# Side-chain swaps in a nanobody against PTS glucose transporter subunit IIA

The target is PTS glucose transporter subunit IIA from Citroniella saccharovorans.

Target sequence: MFSPAEGEIIALDQVEDELFSKKMLGDGFAVIPSDGNFYAPCSGTITLFHKANHAFGITTEDGLEVLVHVGLDTVELGGEGFTPILSEGQKVQAGDLILKTNLKLLEDRGLKTVTPVTIVNFQDYSISDINYKADFKTPVLQYEKIG

Starting nanobody, numbered sequentially along the chain: QVQLVESGGGPVEAGGSLRLSCAASGRDLRANDVAWFRQAPGKEREFLSVLSLAIEYESIADSVKGRFTMSRDPAKITVYLQMNGLKPEDTAVYYCAAAKPKTLFITEDESDFDDWGQGTQVTVSS

Co-folded model of the target and the binder:
Amino acid sequence: MFSPAEGEIIALDQVEDELFSKKMLGDGFAVIPSDGNFYAPCSGTITLFHKANHAFGITTEDGLEVLVHVGLDTVELGGEGFTPILSEGQKVQAGDLILKTNLKLLEDRGLKTVTPVTIVNFQDYSISDINYKADFKTPVLQYEKIG
Amino acid sequence: QVQLVESGGGPVEAGGSLRLSCAASGRDLRANDVAWFRQAPGKEREFLSVLSLAIEYESIADSVKGRFTMSRDPAKITVYLQMNGLKPEDTAVYYCAAAKPKTLFITEDESDFDDWGQGTQVTVSS
Repeated sequence: MFSPAEGEIIALDQVEDELFSKKMLGDGFAVIPSDGNFYAPCSGTITLFHKANHAFGITTEDGLEVLVHVGLDTVELGGEGFTPILSEGQKVQAGDLILKTNLKLLEDRGLKTVTPVTIVNFQDYSISDINYKADFKTPVLQYEKIG
Repeated sequence: QVQLVESGGGPVEAGGSLRLSCAASGRDLRANDVAWFRQAPGKEREFLSVLSLAIEYESIADSVKGRFTMSRDPAKITVYLQMNGLKPEDTAVYYCAAAKPKTLFITEDESDFDDWGQGTQVTVSS
């Protein structure tokens, strides 16, 4: 599983939102994005695209469910600053561009841009340690379905 | 396991309004999907609405759209169902139910909800 954006990989427990830092929305990592382009972290189907365009979910063929939530509290923007490139229901390959985000708009509104990337059904999988030094073309984590 | 308590039911005249409450006993519902269902006499249990607190998504059944709305307490302890324009056909036992997020999909299927309240009676007179 790859980072959905260029930027710094950080531990999920460093995210300043308890829903993410306490793994209430799954286990994974976060990225502090350096630009506003957001890509598929894995190959699968876009099974969720929030109507406010700030979050999307991908389900892999083996049933891994990945949530990408751009920034914190960004649902409050009501879609402003988010430009979807792909749609719910589309199949994707890892690295396909899904969403463009105006990071300056988020920052101007006082919103954090840190982007949690979580496996919602993480209890069904064995998840590797996080590679905090991963570049955009290097996996951040590996997973294996339990059983 | 979460124990849920509904309140706010009772008799009401047609055209009236009620606000139902659903609270978890000593627990925070922030990470749960919370839904309202109802069961009229002699009928199967019917989905009304669901709020996913985790992914900030809501859905409401077409049969009550425009009349019923979900909301939550800012402290995220209590979930509400506001019912306006009530009709005799709305007479039923109303249940709240909760599920932990197991998937990205928001479910309307009652079998996916792990925790249920005992229900509160709503009776709409003509």

Every structure and change in binding described here is computed, not measured.

Step 1. The binder takes I55P in CDR2, with T103I and F105Y in CDR3. Its I55 rests on target L48 and makes a backbone hydrogen bond to target H50, while T103 and F105 meet target E65 and T47, respectively. In this binder, the swaps are predicted to reduce binding. No reliable complex emerges. Proline may distort the backbone near target H50, but the three effects cannot be separated.

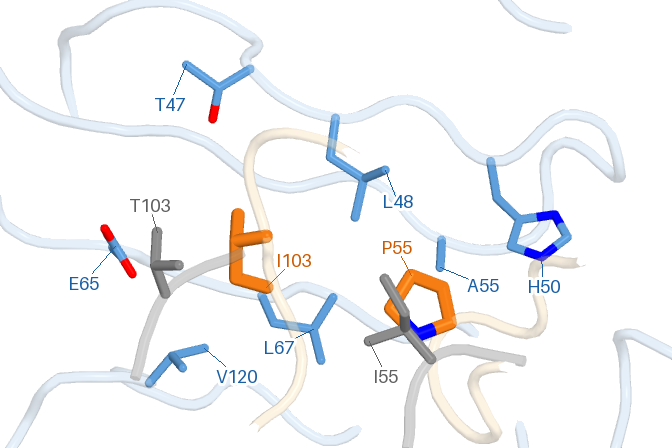
I55P and T103I near target L48, H50 and E65, with old side chains gray, new ones orange and target residues blue. These views use one predicted model apiece and draw its polar contacts as dashes; only those that persist from model to model count as bonds in the text.

Step 2. L104F and F105N alter CDR3, where L104 nestles among target G57, E65, L67 and V120, and F105 covers target T47. Adding them should leave predicted binding about the same, so the starting design stays. The larger F104 also reaches target L48 and V66, while N105 makes no lasting contact. A gain and a loss may cancel.

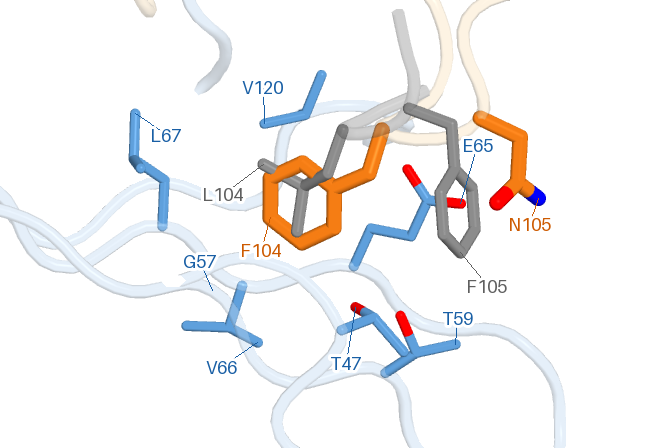
L104F and F105N near target T47, E65, V66 and L67.

Step 3. P101L and K102R replace CDR3 residues at the fringe: P101 grazes target M24, and K102 grazes target E65, V120 and N121. The variant is expected to bind about as well as the starting design and is set aside. Binder L101 settles on target V120 and R102 stays peripheral, so extra contact apparently need not help.

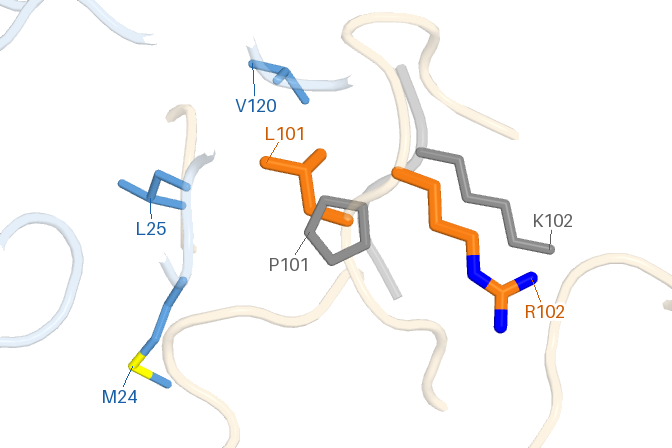
P101L and K102R near target M24, L25 and V120.

Step 4. K102N, L104I and F105P change the peripheral lysine, the leucine whose backbone bonds to target E65, and the ring on target T47. Should they be made, recognition is predicted to deteriorate. The binder can no longer be placed with confidence. Proline might bend CDR3 unfavorably, though no swap is tested alone.

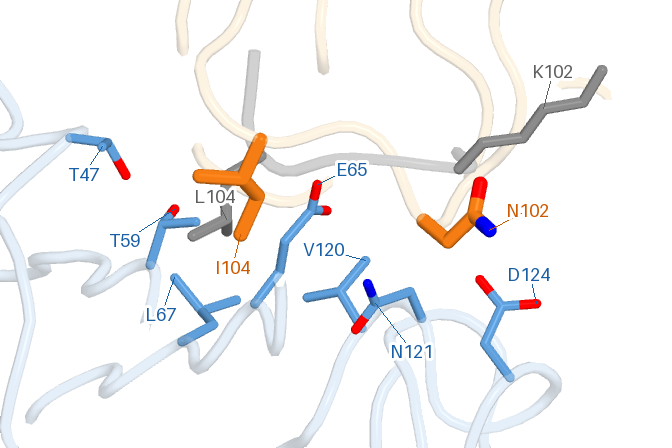
L104I and K102N near target E65, V120 and N121.

Step 5. The swaps are A31V, I55Y and E56H. The old side chains lie against target M24, L48 and V75, respectively. This variant may well bind less tightly than the starting design, the prediction suggests. With no dependable pose to inspect, crowding by larger residues and loss of the glutamate's charge remain only possibilities.

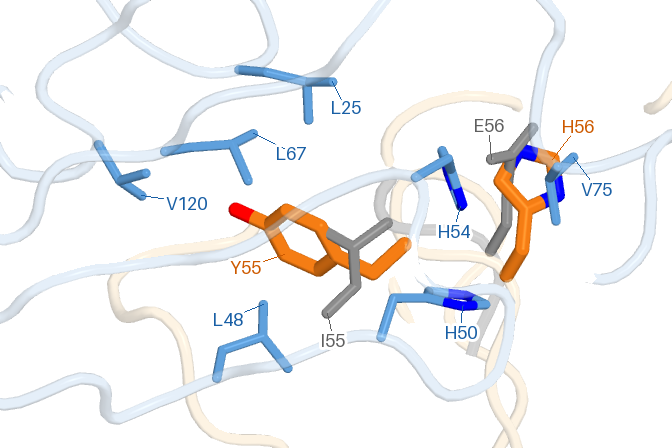
I55Y and E56H near target L48, H50 and V75.

Step 6. D28N, Y57D and I106R change one residue in each binding loop. Binder Y57 brushes target H50, and the other two have no regular partner. In this binder, the swaps boost predicted binding, and all are carried forward. N28 and R106 remain unengaged, while D57 lies near target H50 and K51. Attraction to that lysine may help, but the contacts explain little, especially as binder R30 loses its salt bridge to target E18.

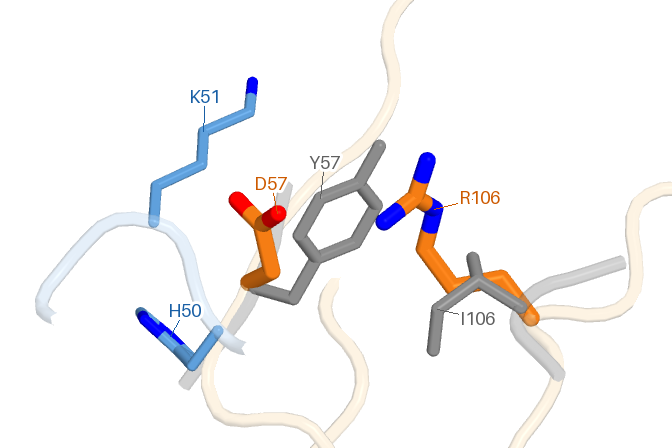
Y57D and I106R, shown with target H50 and K51.

Step 7. Next come R30H, I55N and D57W. Binder R30 currently pairs with target D17 and leans on target L19, I55 holds target L48 and H50, and D57 skirts target H50 and K51. Adding these swaps should make little difference to computed binding, and they are not kept. H30 retains only target L19 and N55 disengages, but W57 spreads over target L48, H50 and A55. The tryptophan may replace the packing that isoleucine supplied.

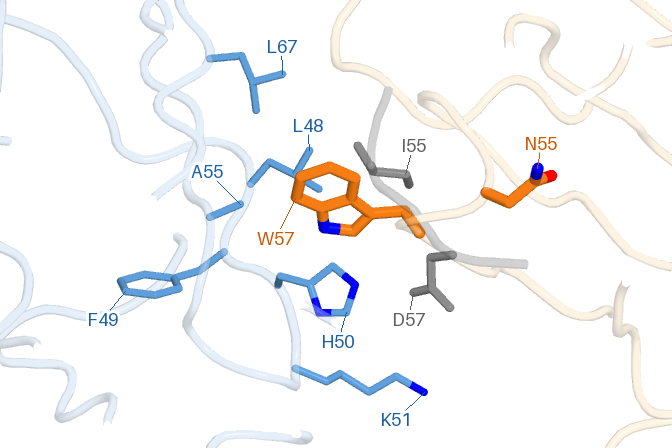
D57W and I55N near target L48, H50 and A55.

Step 8. A31G removes a CDR1 methyl group that sits against target M24. The variant is predicted to bind far more tightly than the best design so far, and replaces it. G31 only skims target L19 and M24, but binder P101 now meets target L25 and F105 reaches target E65. Less bulk or greater backbone freedom here probably lets CDR3 seat better.

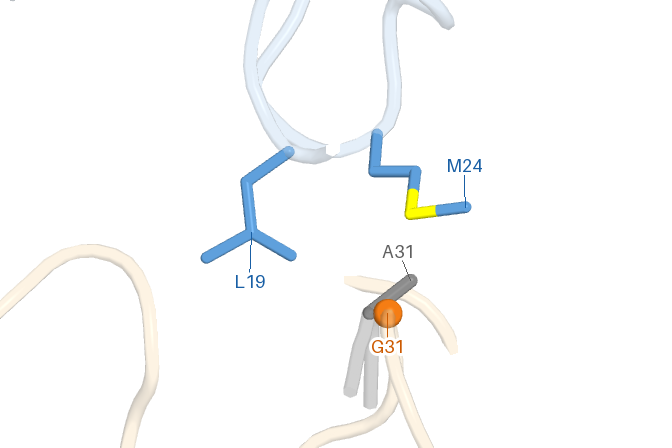
A31G beside target L19 and M24.

Step 9. E56G removes a CDR2 glutamate that now hydrogen-bonds to target H54 and H69, besides its backbone bond to target H50. With this swap, modelled recognition deteriorates sharply. G56 hardly reaches target H50, and binder T103 loses a hydrogen bond to target E65. A carboxylate is a good acceptor for histidine donors, which likely explains the cost of removing it.

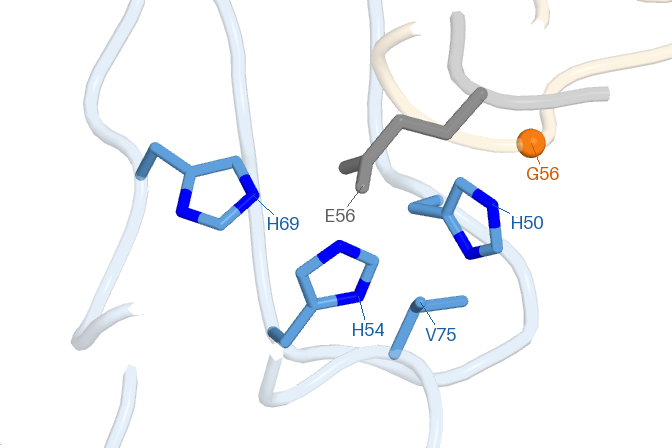
E56G near target H50, H54 and H69.

Step 10. N32L changes a CDR1 residue with no stable contact, and L104I reshapes the side chain lying against target G57, E65, L67 and V120. This variant is expected to bind more tightly than the best design so far, and both swaps are kept. I104 trades target L67 for L48 and preserves its backbone bond to target E65, while L32 stays off the interface. Isoleucine may fit better, but it also appears in the unfavorable step 4, and L32 could be helping indirectly.

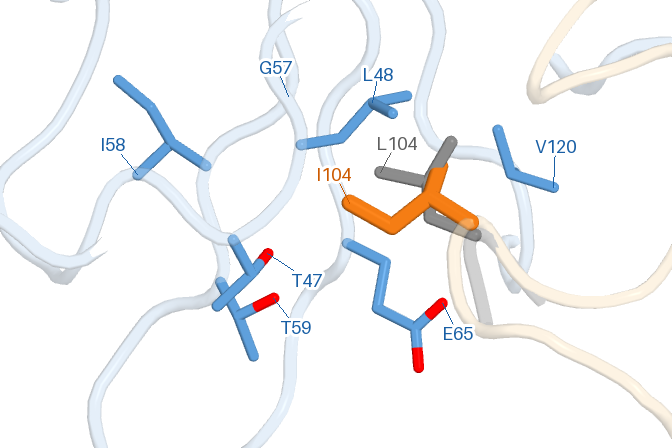
L104I among target L48, G57, E65 and V120.

Step 11. E56N puts a shorter, neutral amide in place of the glutamate bonded to target H50, H54 and H69. In this binder, it greatly reduces predicted binding. N56 merely brushes target H50 and V75. Binder I55 also leaves target L48, and D57 loses the salt bridge it has by now formed with target K51. Polarity alone seems insufficient without glutamate's reach or charge.

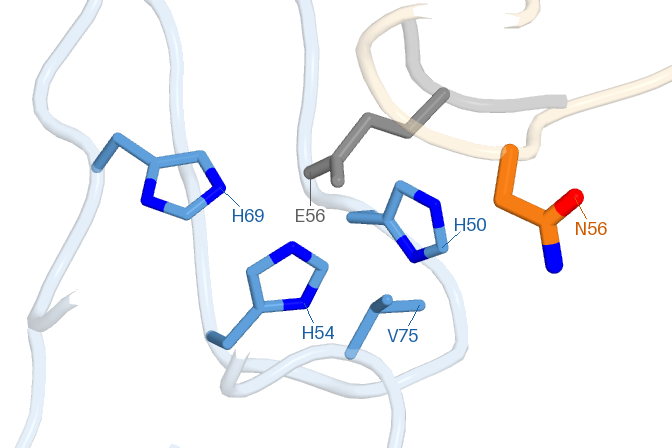
E56N near target H50, H54, H69 and V75.

Step 12. E56G removes that same histidine-binding side chain, while T103S trims the threonine hydrogen-bonded to target E65. Adding both should make modelled binding much weaker. S103 keeps its bond, but G56 loses the histidine bonds, and binder I55, D57 and P101 give up contacts too. Given step 9, losing the glutamate is probably explanation enough.

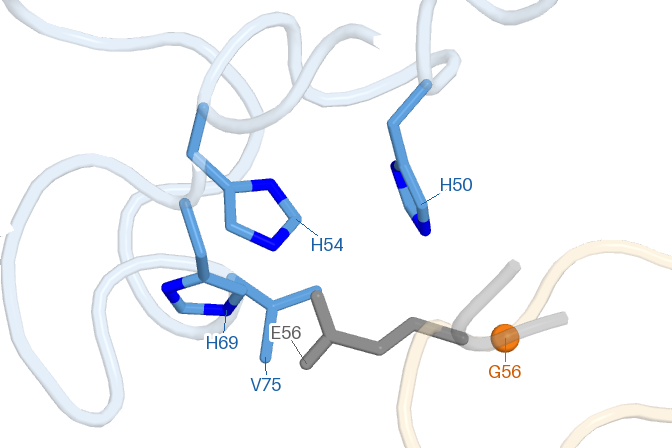
E56G with target H50, H54, H69 and V75.

Step 13. A54G removes a CDR2 methyl group in only light contact with target L25, L48 and L67. The variant is predicted to bind far less tightly than the best design so far. G54 grazes target L19 and L25, while binder I55 and D57 lose their holds on target L48 and K51. Alanine may matter by steadying the loop for its neighbors.

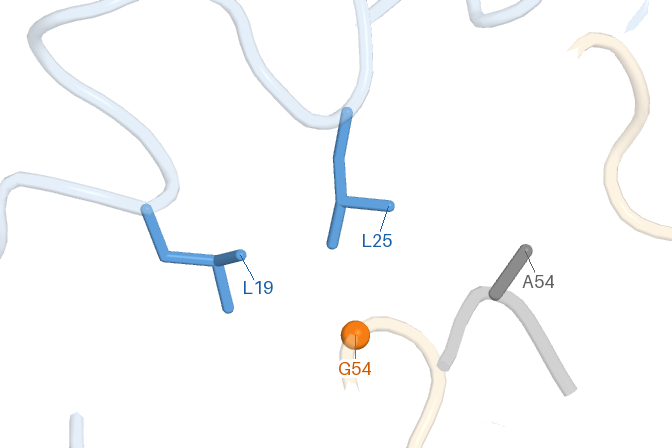
A54G near target L19 and L25, with the old binder overlaid on the new pose.

Step 14. A54G is paired with I104L, changing both the lightly engaged alanine and the isoleucine against target L48, G57, E65 and V120. Should both be made, recognition is expected to deteriorate. L104 returns from target L48 to L67, and binder E56 loses its bonds to target H54 and H69. CDR2 again seems unsettled. The drop is milder than with A54G alone, so isoleucine need not always beat leucine at 104.

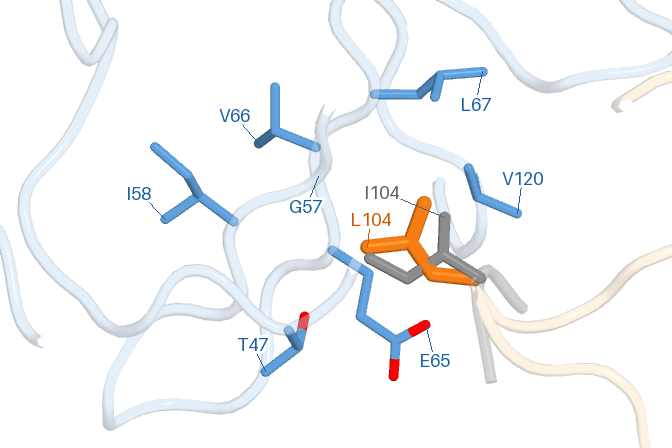
I104L among target G57, E65, L67 and V120.

Step 15. D33N and K100L neutralize two binder residues without steady target partners, and T103S alters the threonine bonded to target E65. On the prediction, this variant may well bind far less tightly than the best design so far. L100 gains target M24 and S103 keeps its bond, but binder E56 loses its bond to target H69. These contacts hardly explain so large a drop; the replaced residues may support loop shape.

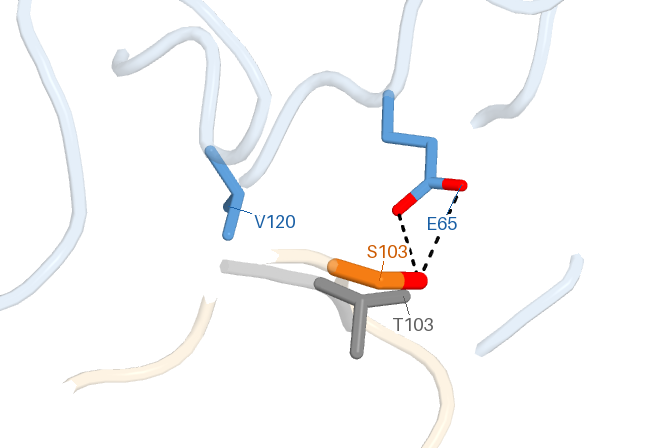
T103S beside target E65 and V120.

Step 16. G31L, D57E and P101G change the glycine near target L19 and M24, the aspartate paired with target K51, and the proline on target L25. In this binder, they strongly reduce computed binding. No trustworthy pose results. Bulk at 31 may undo the benefit of step 8, though a longer acid or a looser CDR3 could also contribute.

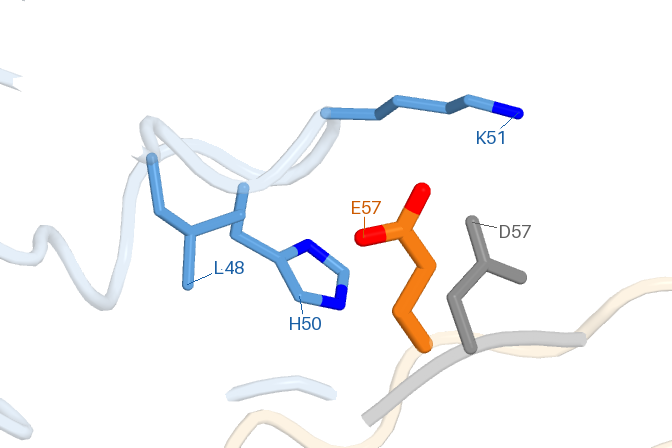
D57E near target L48, H50 and K51.

The best design overall comes from step 10. It carries D28N, A31G, N32L, Y57D, L104I and I106R, has a confidently modelled interface, and is predicted to bind far better than the start.

Final sequence: QVQLVESGGGPVEAGGSLRLSCAASGRNLRGLDVAWFRQAPGKEREFLSVLSLAIEDESIADSVKGRFTMSRDPAKITVYLQMNGLKPEDTAVYYCAAAKPKTIFRTEDESDFDDWGQGTQVTVSS

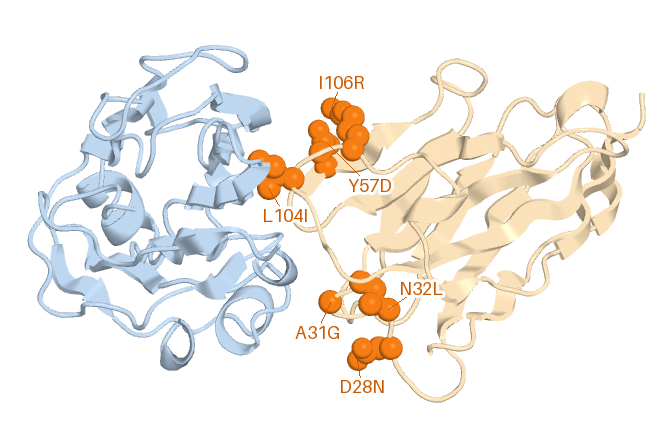
The final complex, with the target pale blue, the binder pale orange and side chains that differ from the start as orange spheres.

What does this target want from a binder? In CDR2, the predictions favor glutamate at 56 to reach target H54 and H69, and alanine rather than glycine at 54. Beside them, hydrophobic I55 covers target L48 and acidic D57 pairs with target K51, although a variant with asparagine and tryptophan there fares similarly. In CDR1, they favor glycine at 31, the only gain traced to a single swap, while R30's salt bridge seems dispensable.

In CDR3, they favor a hydrophobic residue at 104 against target G57, E65 and V120, with isoleucine, leucine and phenylalanine all accommodated. Around it, binder P101 meets target L25, T103 bonds to target E65, and F105 covers target T47, T59 and E65.

The clearest things to avoid are a short, neutral residue at 56 and glycine at 54. Bulk at 31 and proline at 55 or 105 also look unfavorable, but appear only alongside other swaps.